User: The target is an archaeal ubiquinone/menaquinone biosynthesis C-methyltransferase, UbiE: MSDILGTNPLFYYSKNQSELYDKSGAFLRIQTGMTLDALEIANFKKDSLILDLGCGTGFSTRVLLDKGFDAVGCDISRNMIILAKNKKIKKLAECDIRNLPFKDESFDGAVSISTVQWLKPEEYETALSELSRVLKKGSTAIVQFYPKNPEEFDYFILKAKNKKFKVEVYTVGEGKKEKKYIKLKNKQ

The starting design is a 68-residue minibinder: MKELTGFALDSKGEKVRLTFQYEDAEEIPEEDFQIFPYLNPEGKLWDSLSKEERKEVVKEAKEEVRRQ

The two are predicted to dock like this:
Amino acid sequence: MSDILGTNPLFYYSKNQSELYDKSGAFLRIQTGMTLDALEIANFKKDSLILDLGCGTGFSTRVLLDKGFDAVGCDISRNMIILAKNKKIKKLAECDIRNLPFKDESFDGAVSISTVQWLKPEEYETALSELSRVLKKGSTAIVQFYPKNPEEFDYFILKAKNKKFKVEVYTVGEGKKEKKYIKLKNKQ
Amino acid sequence: MKELTGFALDSKGEKVRLTFQYEDAEEIPEEDFQIFPYLNPEGKLWDSLSKEERKEVVKEAKEEVRRQ
């Protein structure tokens, strides 16, 4: 893992990189804001169990818990999970969103903030299939990510529709602060 | 917070590390095991356990937390 191209993206963080993310005040504000936007759009029922796909160091998961939901945080990076424990997040899994360790129809909802951009487009379908599997029928997921280009965004939407989600897109904010949220309603 | 570490199987059958945190052993609900396949030392999954066996798994988890 030490070649010239071996510096890992957000999927795998060194201890130092994870600590820098965890201490960033700007990152905290941005992640918190996006999670609050997601909650407003989703309008989850009280007492819902929510899956946080790509929880990182737990900013979004902490928001879910503070709002009174139960939550499970999941991230592929062990360093991120270790830091998420410091936010008193009770249920954490070190897992790949393409192969989830949860039973079918386990969750009342899901959020995924700033995570999908680390998948290759050909992996979108696999991740969406797993998400549909673990969500209860009729449950909602809210997805936000930073596509490399508009074509990647459109492709994700196409794959979500093909995987039996009803899809709506919400835009919040303007200009450079504009954020798009994909609301996925699990038809199964 | 006291920590209970365990494993579940992902959809490809590979082990995945779980970290659960509780204030005390009495907080541990059986429902936490139902979301995840739990691999015990004998290799049995949660769904394959009898009601009595499931109670023993929860009891052992509580004892582990109490020892911390």

Where do they meet?

Reply: The binder's second strand pairs with the target's backbone, with binder Arg17, Thr19 and Gln21 hydrogen-bonding to target Glu94, Leu92 and Lys90. Binder loop residues Ser11, Ile35, Phe36 and Asp47 meet the target loop running from Asn99 to Phe107. Every structure and outcome here reflects a computed view of the interface, not a laboratory measurement.

User: What does Phe20→Met + Phe36→Arg do to the binder?

Reply: This mutant comes out far behind in the prediction against the parent, meaning the best design so far. In the parent, binder Phe36 rests against target Phe102, and Phe20 grazes target Lys90. The mutant cannot be placed reliably. Arginine may suit that aromatic neighbor poorly, though either substitution could be responsible.

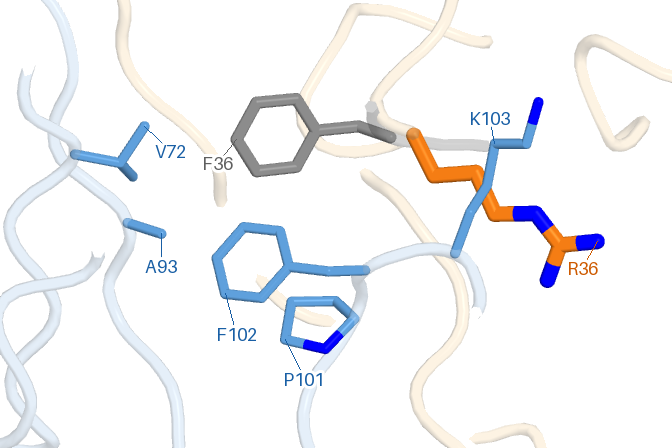
Phe36→Arg near target Val72, Pro101 and Phe102, with the old side chain gray, the new one orange and target residues blue. In every panel, a dashed line is a polar contact in that particular model; the discussion ignores those that don't recur across predictions.

User: And Ala8→Trp + Phe36→Val?

Reply: The pair is computed to be strongly unfavorable, with no dependable pose. Valine may cover target Phe102 less well than phenylalanine does, while tryptophan adds considerable bulk where binder Ala8 just brushes target Pro101.

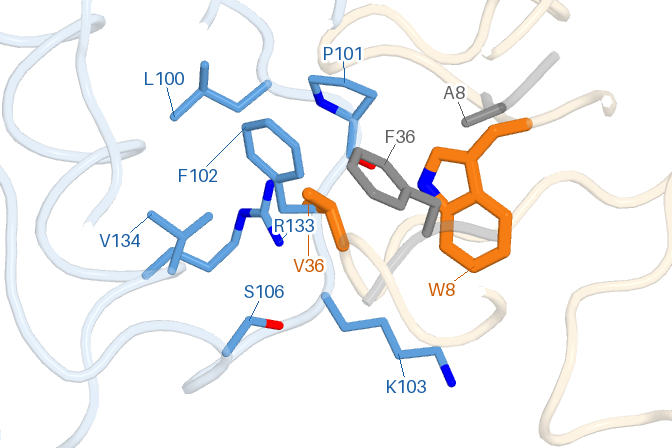
Ala8→Trp + Phe36→Val, overlaid on the parent's pose, near target Pro101, Phe102 and Arg133.

User: How does Glu3→Asp + Asp10→Leu fare?

Reply: It falls far behind in the prediction. Binder Glu3 forms a salt bridge with target Lys85, and Asp10 lies against target Asn99 and Pro101. The shorter acid might not reach the lysine, and leucine may be a poor partner for asparagine, but the mutant's placement is too uncertain to tell.

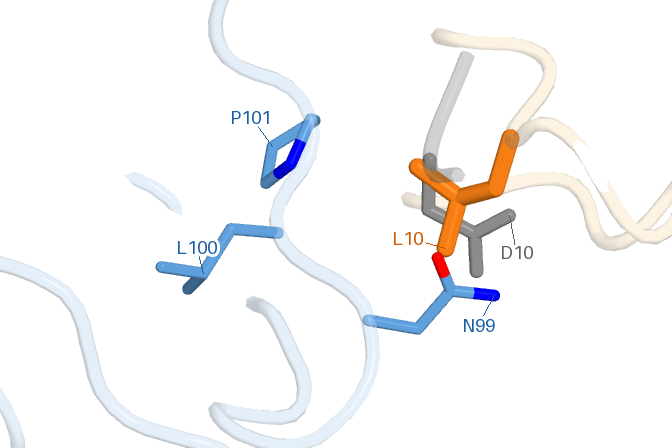
Asp10→Leu beside target Asn99, Leu100 and Pro101.

User: What about Ala8→Leu + Phe20→Gln + Ile35→Leu + Trp46→Glu?

Reply: Together they are computed to be highly unfavorable. Binder Ile35 sits against target Ser106 and Phe107 and shares a backbone hydrogen bond with target Lys103, while the other three hardly reach the target. No trustworthy pose emerges. Making two aromatic residues polar could disturb the binder's own fold.

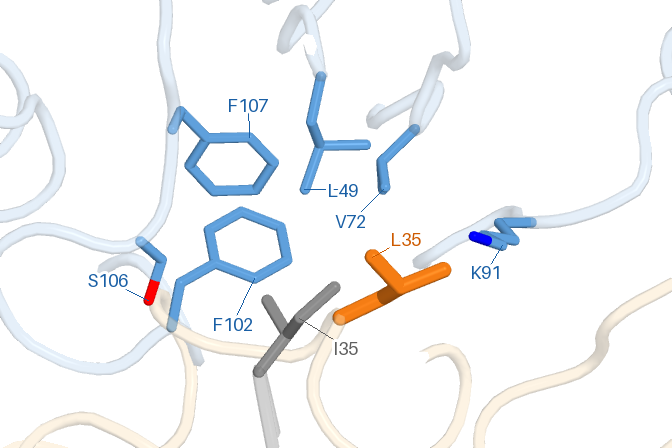
Ile35→Leu, overlaid on the parent's pose, among target Leu49, Ser106 and Phe107.

User: What happens with Val16→Phe + Thr19→Ile?

Reply: The mutant comes out behind in the prediction. On the parent's pairing strand, Val16 contacts target Cys95 and Pro101, while Thr19 touches target Lys85 and bonds to the backbone of target Leu92. The new contacts are uncertain. A ring could crowd position 16, or isoleucine could suit the charged neighbor less well than threonine.

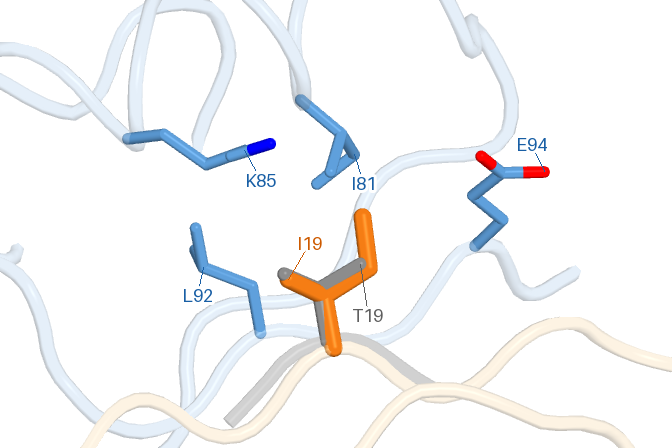
Thr19→Ile near target Ile81, Lys85 and Leu92.

User: And Gln21→Asn + Ile35→Pro?

Reply: The prediction puts this mutant far behind, without a reliable pose. Binder Gln21 hydrogen-bonds to the backbone of target Lys85 and Ile89, which asparagine, one carbon shorter, may not reach. Proline also restricts the binder loop facing target Lys103, and this pair cannot separate the two effects.

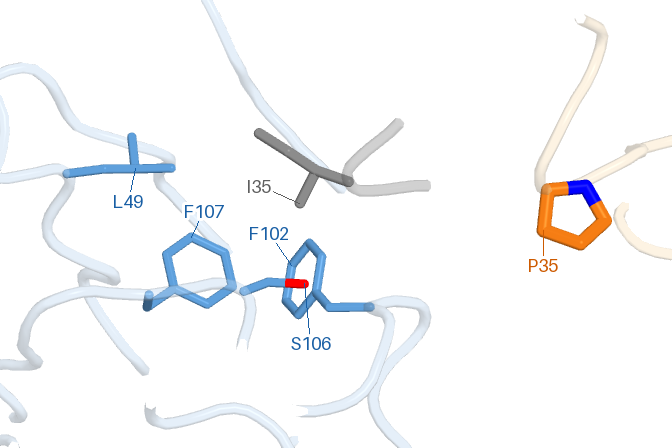
Ile35→Pro, overlaid on the parent's pose, near target Leu49, Ser106 and Phe107.

User: What does Val16→Ala + Gln34→Lys give?

Reply: It is computed to be strongly favorable and becomes the parent. Binder Ala16 keeps target Pro101 but gives up Cys95, and Lys34 only skims target Lys103, where Gln34 has a backbone hydrogen bond. Elsewhere, binder Pro37 gains contact with target Phe102, and Asp32 loses its packing against target Lys91. The binder may settle a little differently, but these contacts do not readily explain so large a gain.

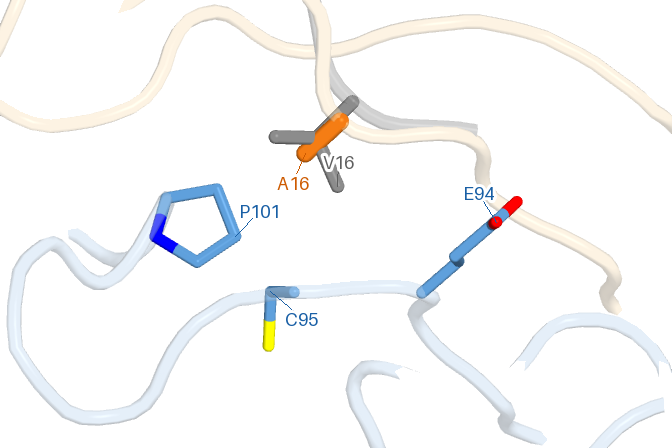
Val16→Ala beside target Glu94, Cys95 and Pro101.

User: On that parent, how does Ser11→Gln + Gln21→Ser do?

Reply: It lands far behind in the prediction and has no well-defined placement. Binder Ser11 hydrogen-bonds to target Asn99, Glu130 and the Leu100 backbone, and Gln21 reaches the backbone of target Ile89. Both replacements remain polar, so length may matter: glutamine could be too long at 11, or serine too short at 21.

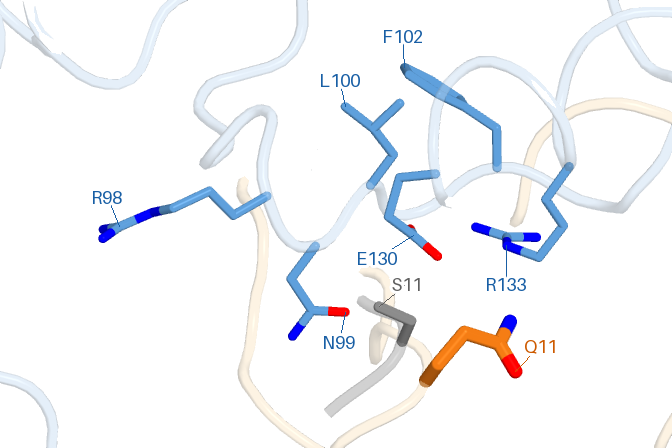
Ser11→Gln among target Asn99, Leu100, Glu130 and Arg133.

User: What about Asp32→Glu + Asp47→Met?

Reply: This is computed to be very unfavorable. Binder Asp32 and Asp47 form salt bridges with target Lys91 and Lys103, respectively. Glutamate keeps the charge whereas methionine removes it, making the bridge to target Lys103 a plausible loss, although no reliable pose confirms that.

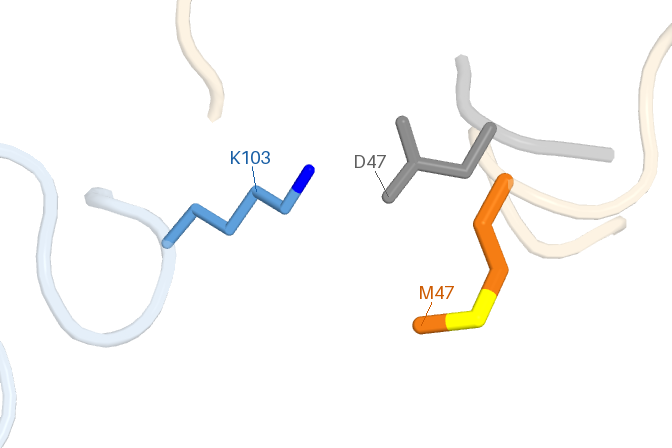
Asp47→Met, overlaid on the parent's pose, beside target Lys103.

User: And Ala8→Leu + Ala16→Tyr + Phe20→Asn + Pro37→Glu?

Reply: In the prediction it comes out far behind, with its position on the target unresolved. In the parent, Ala16 and, faintly, Ala8 touch target Pro101, Phe20 leans on target Lys91, and Pro37 meets target Phe102. Larger side chains may crowd the target's proline, while asparagine and glutamate offer less nonpolar surface.

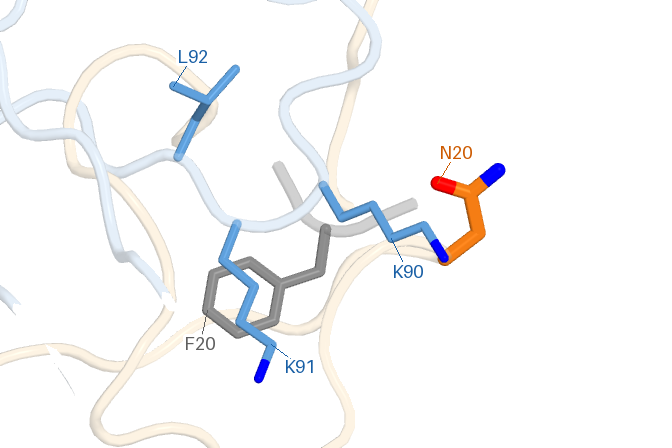
Phe20→Asn, overlaid on the parent's pose, near target Lys90, Lys91 and Leu92.

User: How does Gly6→Ala + Pro37→Lys turn out?

Reply: It comes out far ahead in the prediction, and both substitutions carry forward. Binder Lys37 retains the contact with target Phe102, adds packing against target Pro101 and hydrogen-bonds to its backbone. Proline lacks the backbone NH needed to donate that bond, so gaining one may outweigh placing lysine near the positive target Arg133.

Binder Met1 and Asp32 also gain packing against target Lys88 and Lys91, while Asp10 leaves target Pro101. Position 6 has no persistent target contact before or after, but alanine could contribute by steadying the binder's first strand.

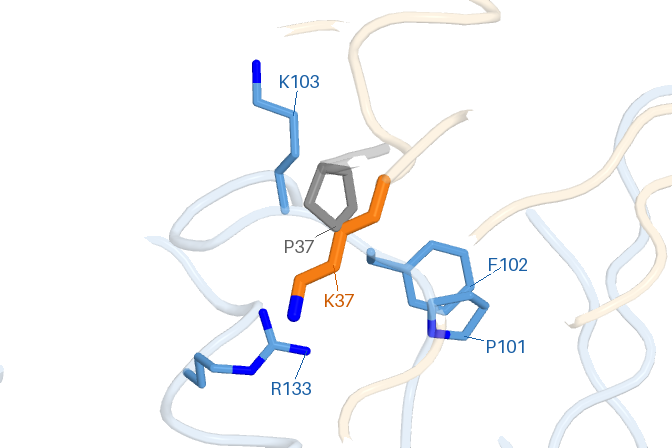
Pro37→Lys near target Pro101, Phe102, Lys103 and Arg133.

User: What does Leu9→Lys + Ser11→Arg do?

Reply: The computed effect is strongly unfavorable. In this parent, Ser11 hydrogen-bonds to target Glu130, Arg133 and the Leu100 backbone, while Leu9 only grazes target Leu100 and Pro101. The mutant has no convincing pose. Arginine may overfill the serine's site, and added positive charge could repel target Arg133.

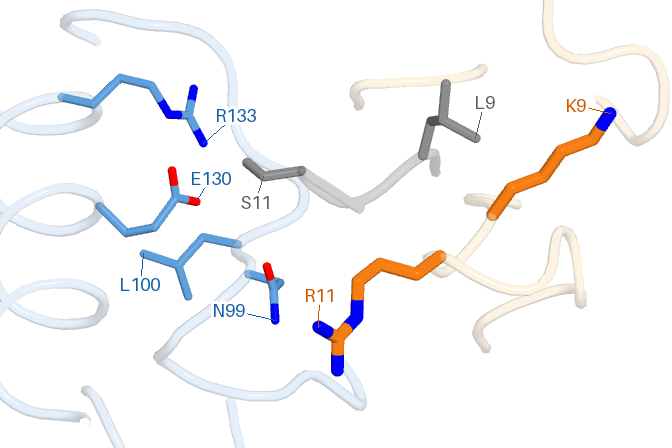
Leu9→Lys + Ser11→Arg, overlaid on the parent's pose, near target Asn99, Leu100, Glu130 and Arg133.

User: And Phe20→Tyr + Ile35→Val?

Reply: That mutant ends up far behind in the prediction. Binder Tyr20 still lies against target Lys91. Val35 keeps target Ser106 and the backbone bond to target Lys103, but loses target Leu49. Reduced hydrophobic contact or tyrosine's added hydroxyl may be costly, though the visible change is modest for such a drop.

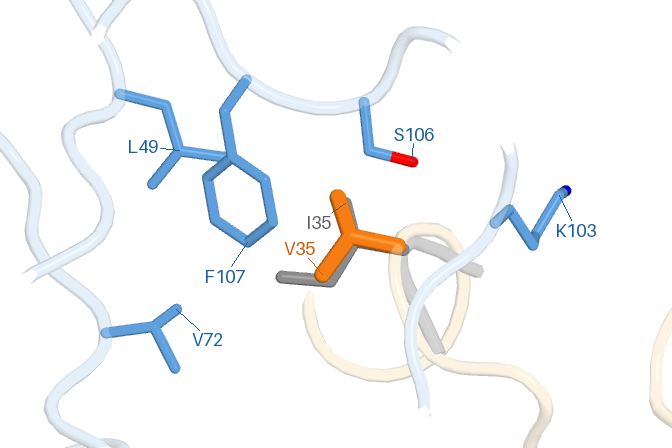
Ile35→Val among target Leu49, Lys103 and Ser106.

User: What about Ser11→Val + Ala16→Arg + Ile35→Ala + Asp47→Asn?

Reply: These are computed to be highly unfavorable together, leaving the pose uncertain. Valine lacks the hydroxyl that binder Ser11 offers target Glu130 and Arg133, and arginine adds bulk beside target Pro101. Alanine has less reach toward target Leu49, and asparagine cannot form a salt bridge with target Lys103. Any of these could contribute.

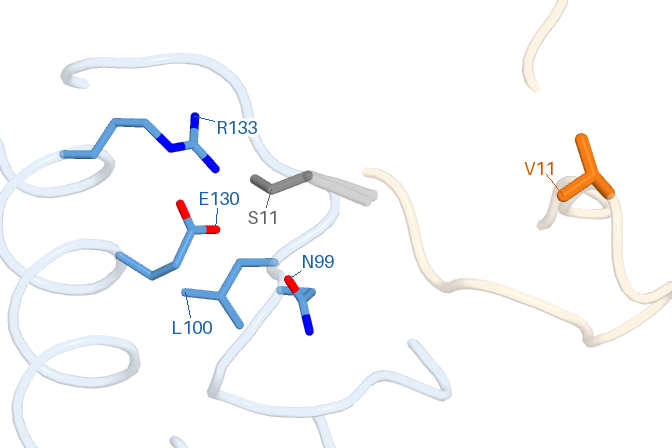
Ser11→Val, overlaid on the parent's pose, near target Asn99, Glu130 and Arg133.

User: How does Asp10→Asn + Ala16→Val compare?

Reply: It comes out about level in the prediction, so the parent stays. Binder position 10 still touches target Asn99, and position 16 still touches target Pro101. Unless the effects cancel, the charge at 10 seems dispensable and valine fits about as well as alanine. That cautions against crediting Val16→Ala alone for the earlier gain.

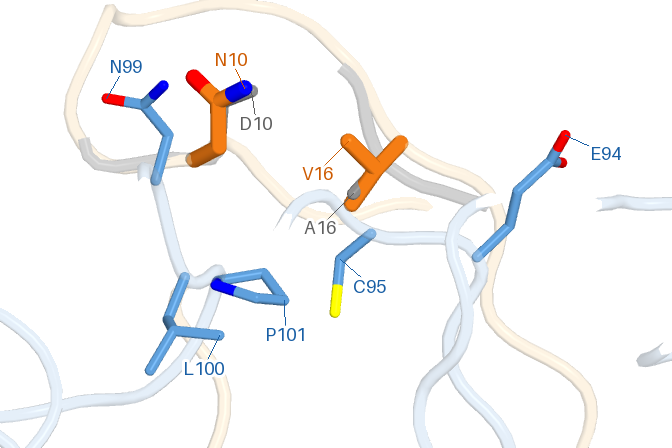
Asp10→Asn + Ala16→Val near target Cys95, Asn99 and Pro101.

User: And Phe20→Trp + Ile35→Tyr?

Reply: This pair is computed to be unfavorable. Binder Trp20 keeps target Lys91, and Tyr35 keeps target Leu49, Ser106 and the backbone bond to Lys103. Binder Asp10 even regains target Pro101, so the contacts do not account for the decline.

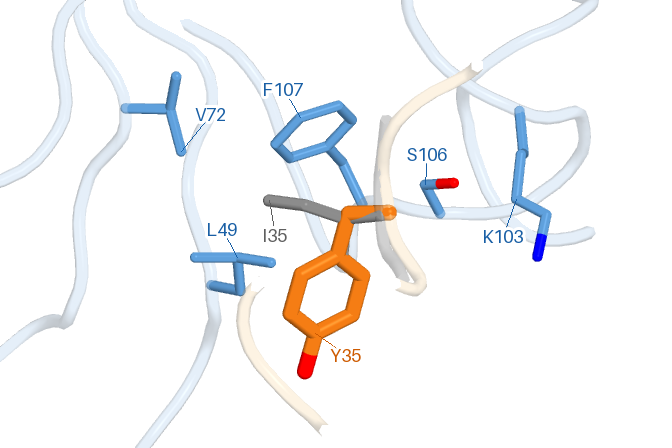
Ile35→Tyr among target Leu49, Val72, Lys103 and Ser106.

User: What happens with Asp24→Ser + Pro29→Thr + Ile35→Pro + Ser48→Asp?

Reply: The mutant comes out ahead in the prediction, and all four substitutions are kept. Binder Pro35 loses target Ser106 but retains target Leu49 and the backbone bond to target Lys103, which proline can accept through its carbonyl. Binder Asp47 gains packing against that lysine. Positions 24, 29 and 48 make no lasting target contact in either design.

Proline may hold the loop in a useful shape, though the other substitutions could share the credit. Its presence here suggests that the setback with Gln21→Asn + Ile35→Pro reflects the asparagine or the different surrounding sequence.

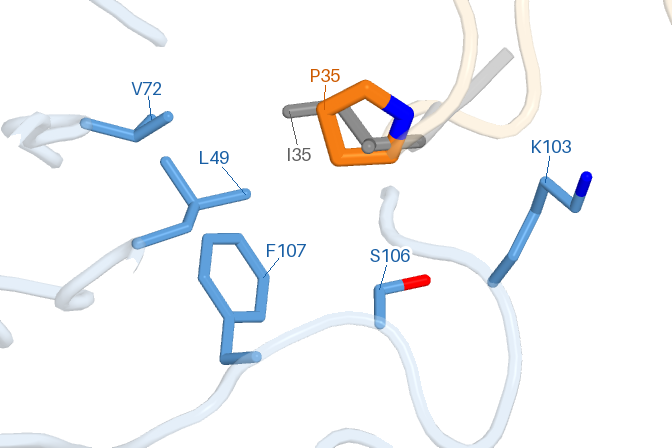
Ile35→Pro near target Leu49, Val72, Lys103 and Ser106.

User: Which design is best overall?

Reply: That mutant is, with a confidently modelled interface, and it comes out far ahead of the start in the prediction. It carries Gly6→Ala + Val16→Ala + Asp24→Ser + Pro29→Thr + Gln34→Lys + Ile35→Pro + Pro37→Lys + Ser48→Asp.

Its sequence is: MKELTAFALDSKGEKARLTFQYESAEEITEEDFKPFKYLNPEGKLWDDLSKEERKEVVKEAKEEVRRQ

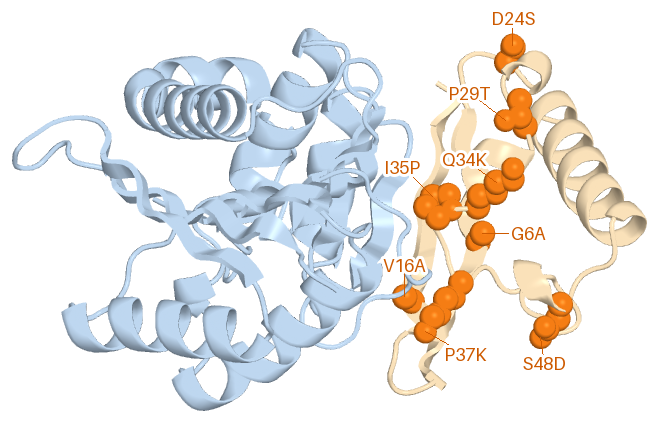
The whole final complex, with the target pale blue, the binder pale orange and side chains that differ from the start as orange spheres.

User: What does this target want from a binder?

Reply: The predictions favor backbone pairing in two places: binder Arg17, Thr19 and Gln21 along target Glu94, Leu92 and Lys90, and binder positions 35 and 37 against target Lys103 and Pro101.

Side-chain preferences are inferences, since no substitution appears alone. The favored designs keep a small hydrogen-bonding serine at 11 for target Glu130 and Arg133, a long polar glutamine at 21, and acids at 3 and 47 for target Lys85 and Lys103. Their nonpolar contacts come from alanine or valine at 16 against target Pro101, phenylalanines at 20 and 36 against target Lys91 and Phe102, and isoleucine or, in a suitable context, proline at 35 against target Leu49. Position 37 appears to benefit from a backbone NH, as lysine provides, though the mutant containing glutamate there falls far behind.

The predictions disfavor combinations that enlarge binder Ser11, put bulky residues at 8 or 16, shorten Gln21, replace Phe20 or Phe36, or remove the charge of Asp47.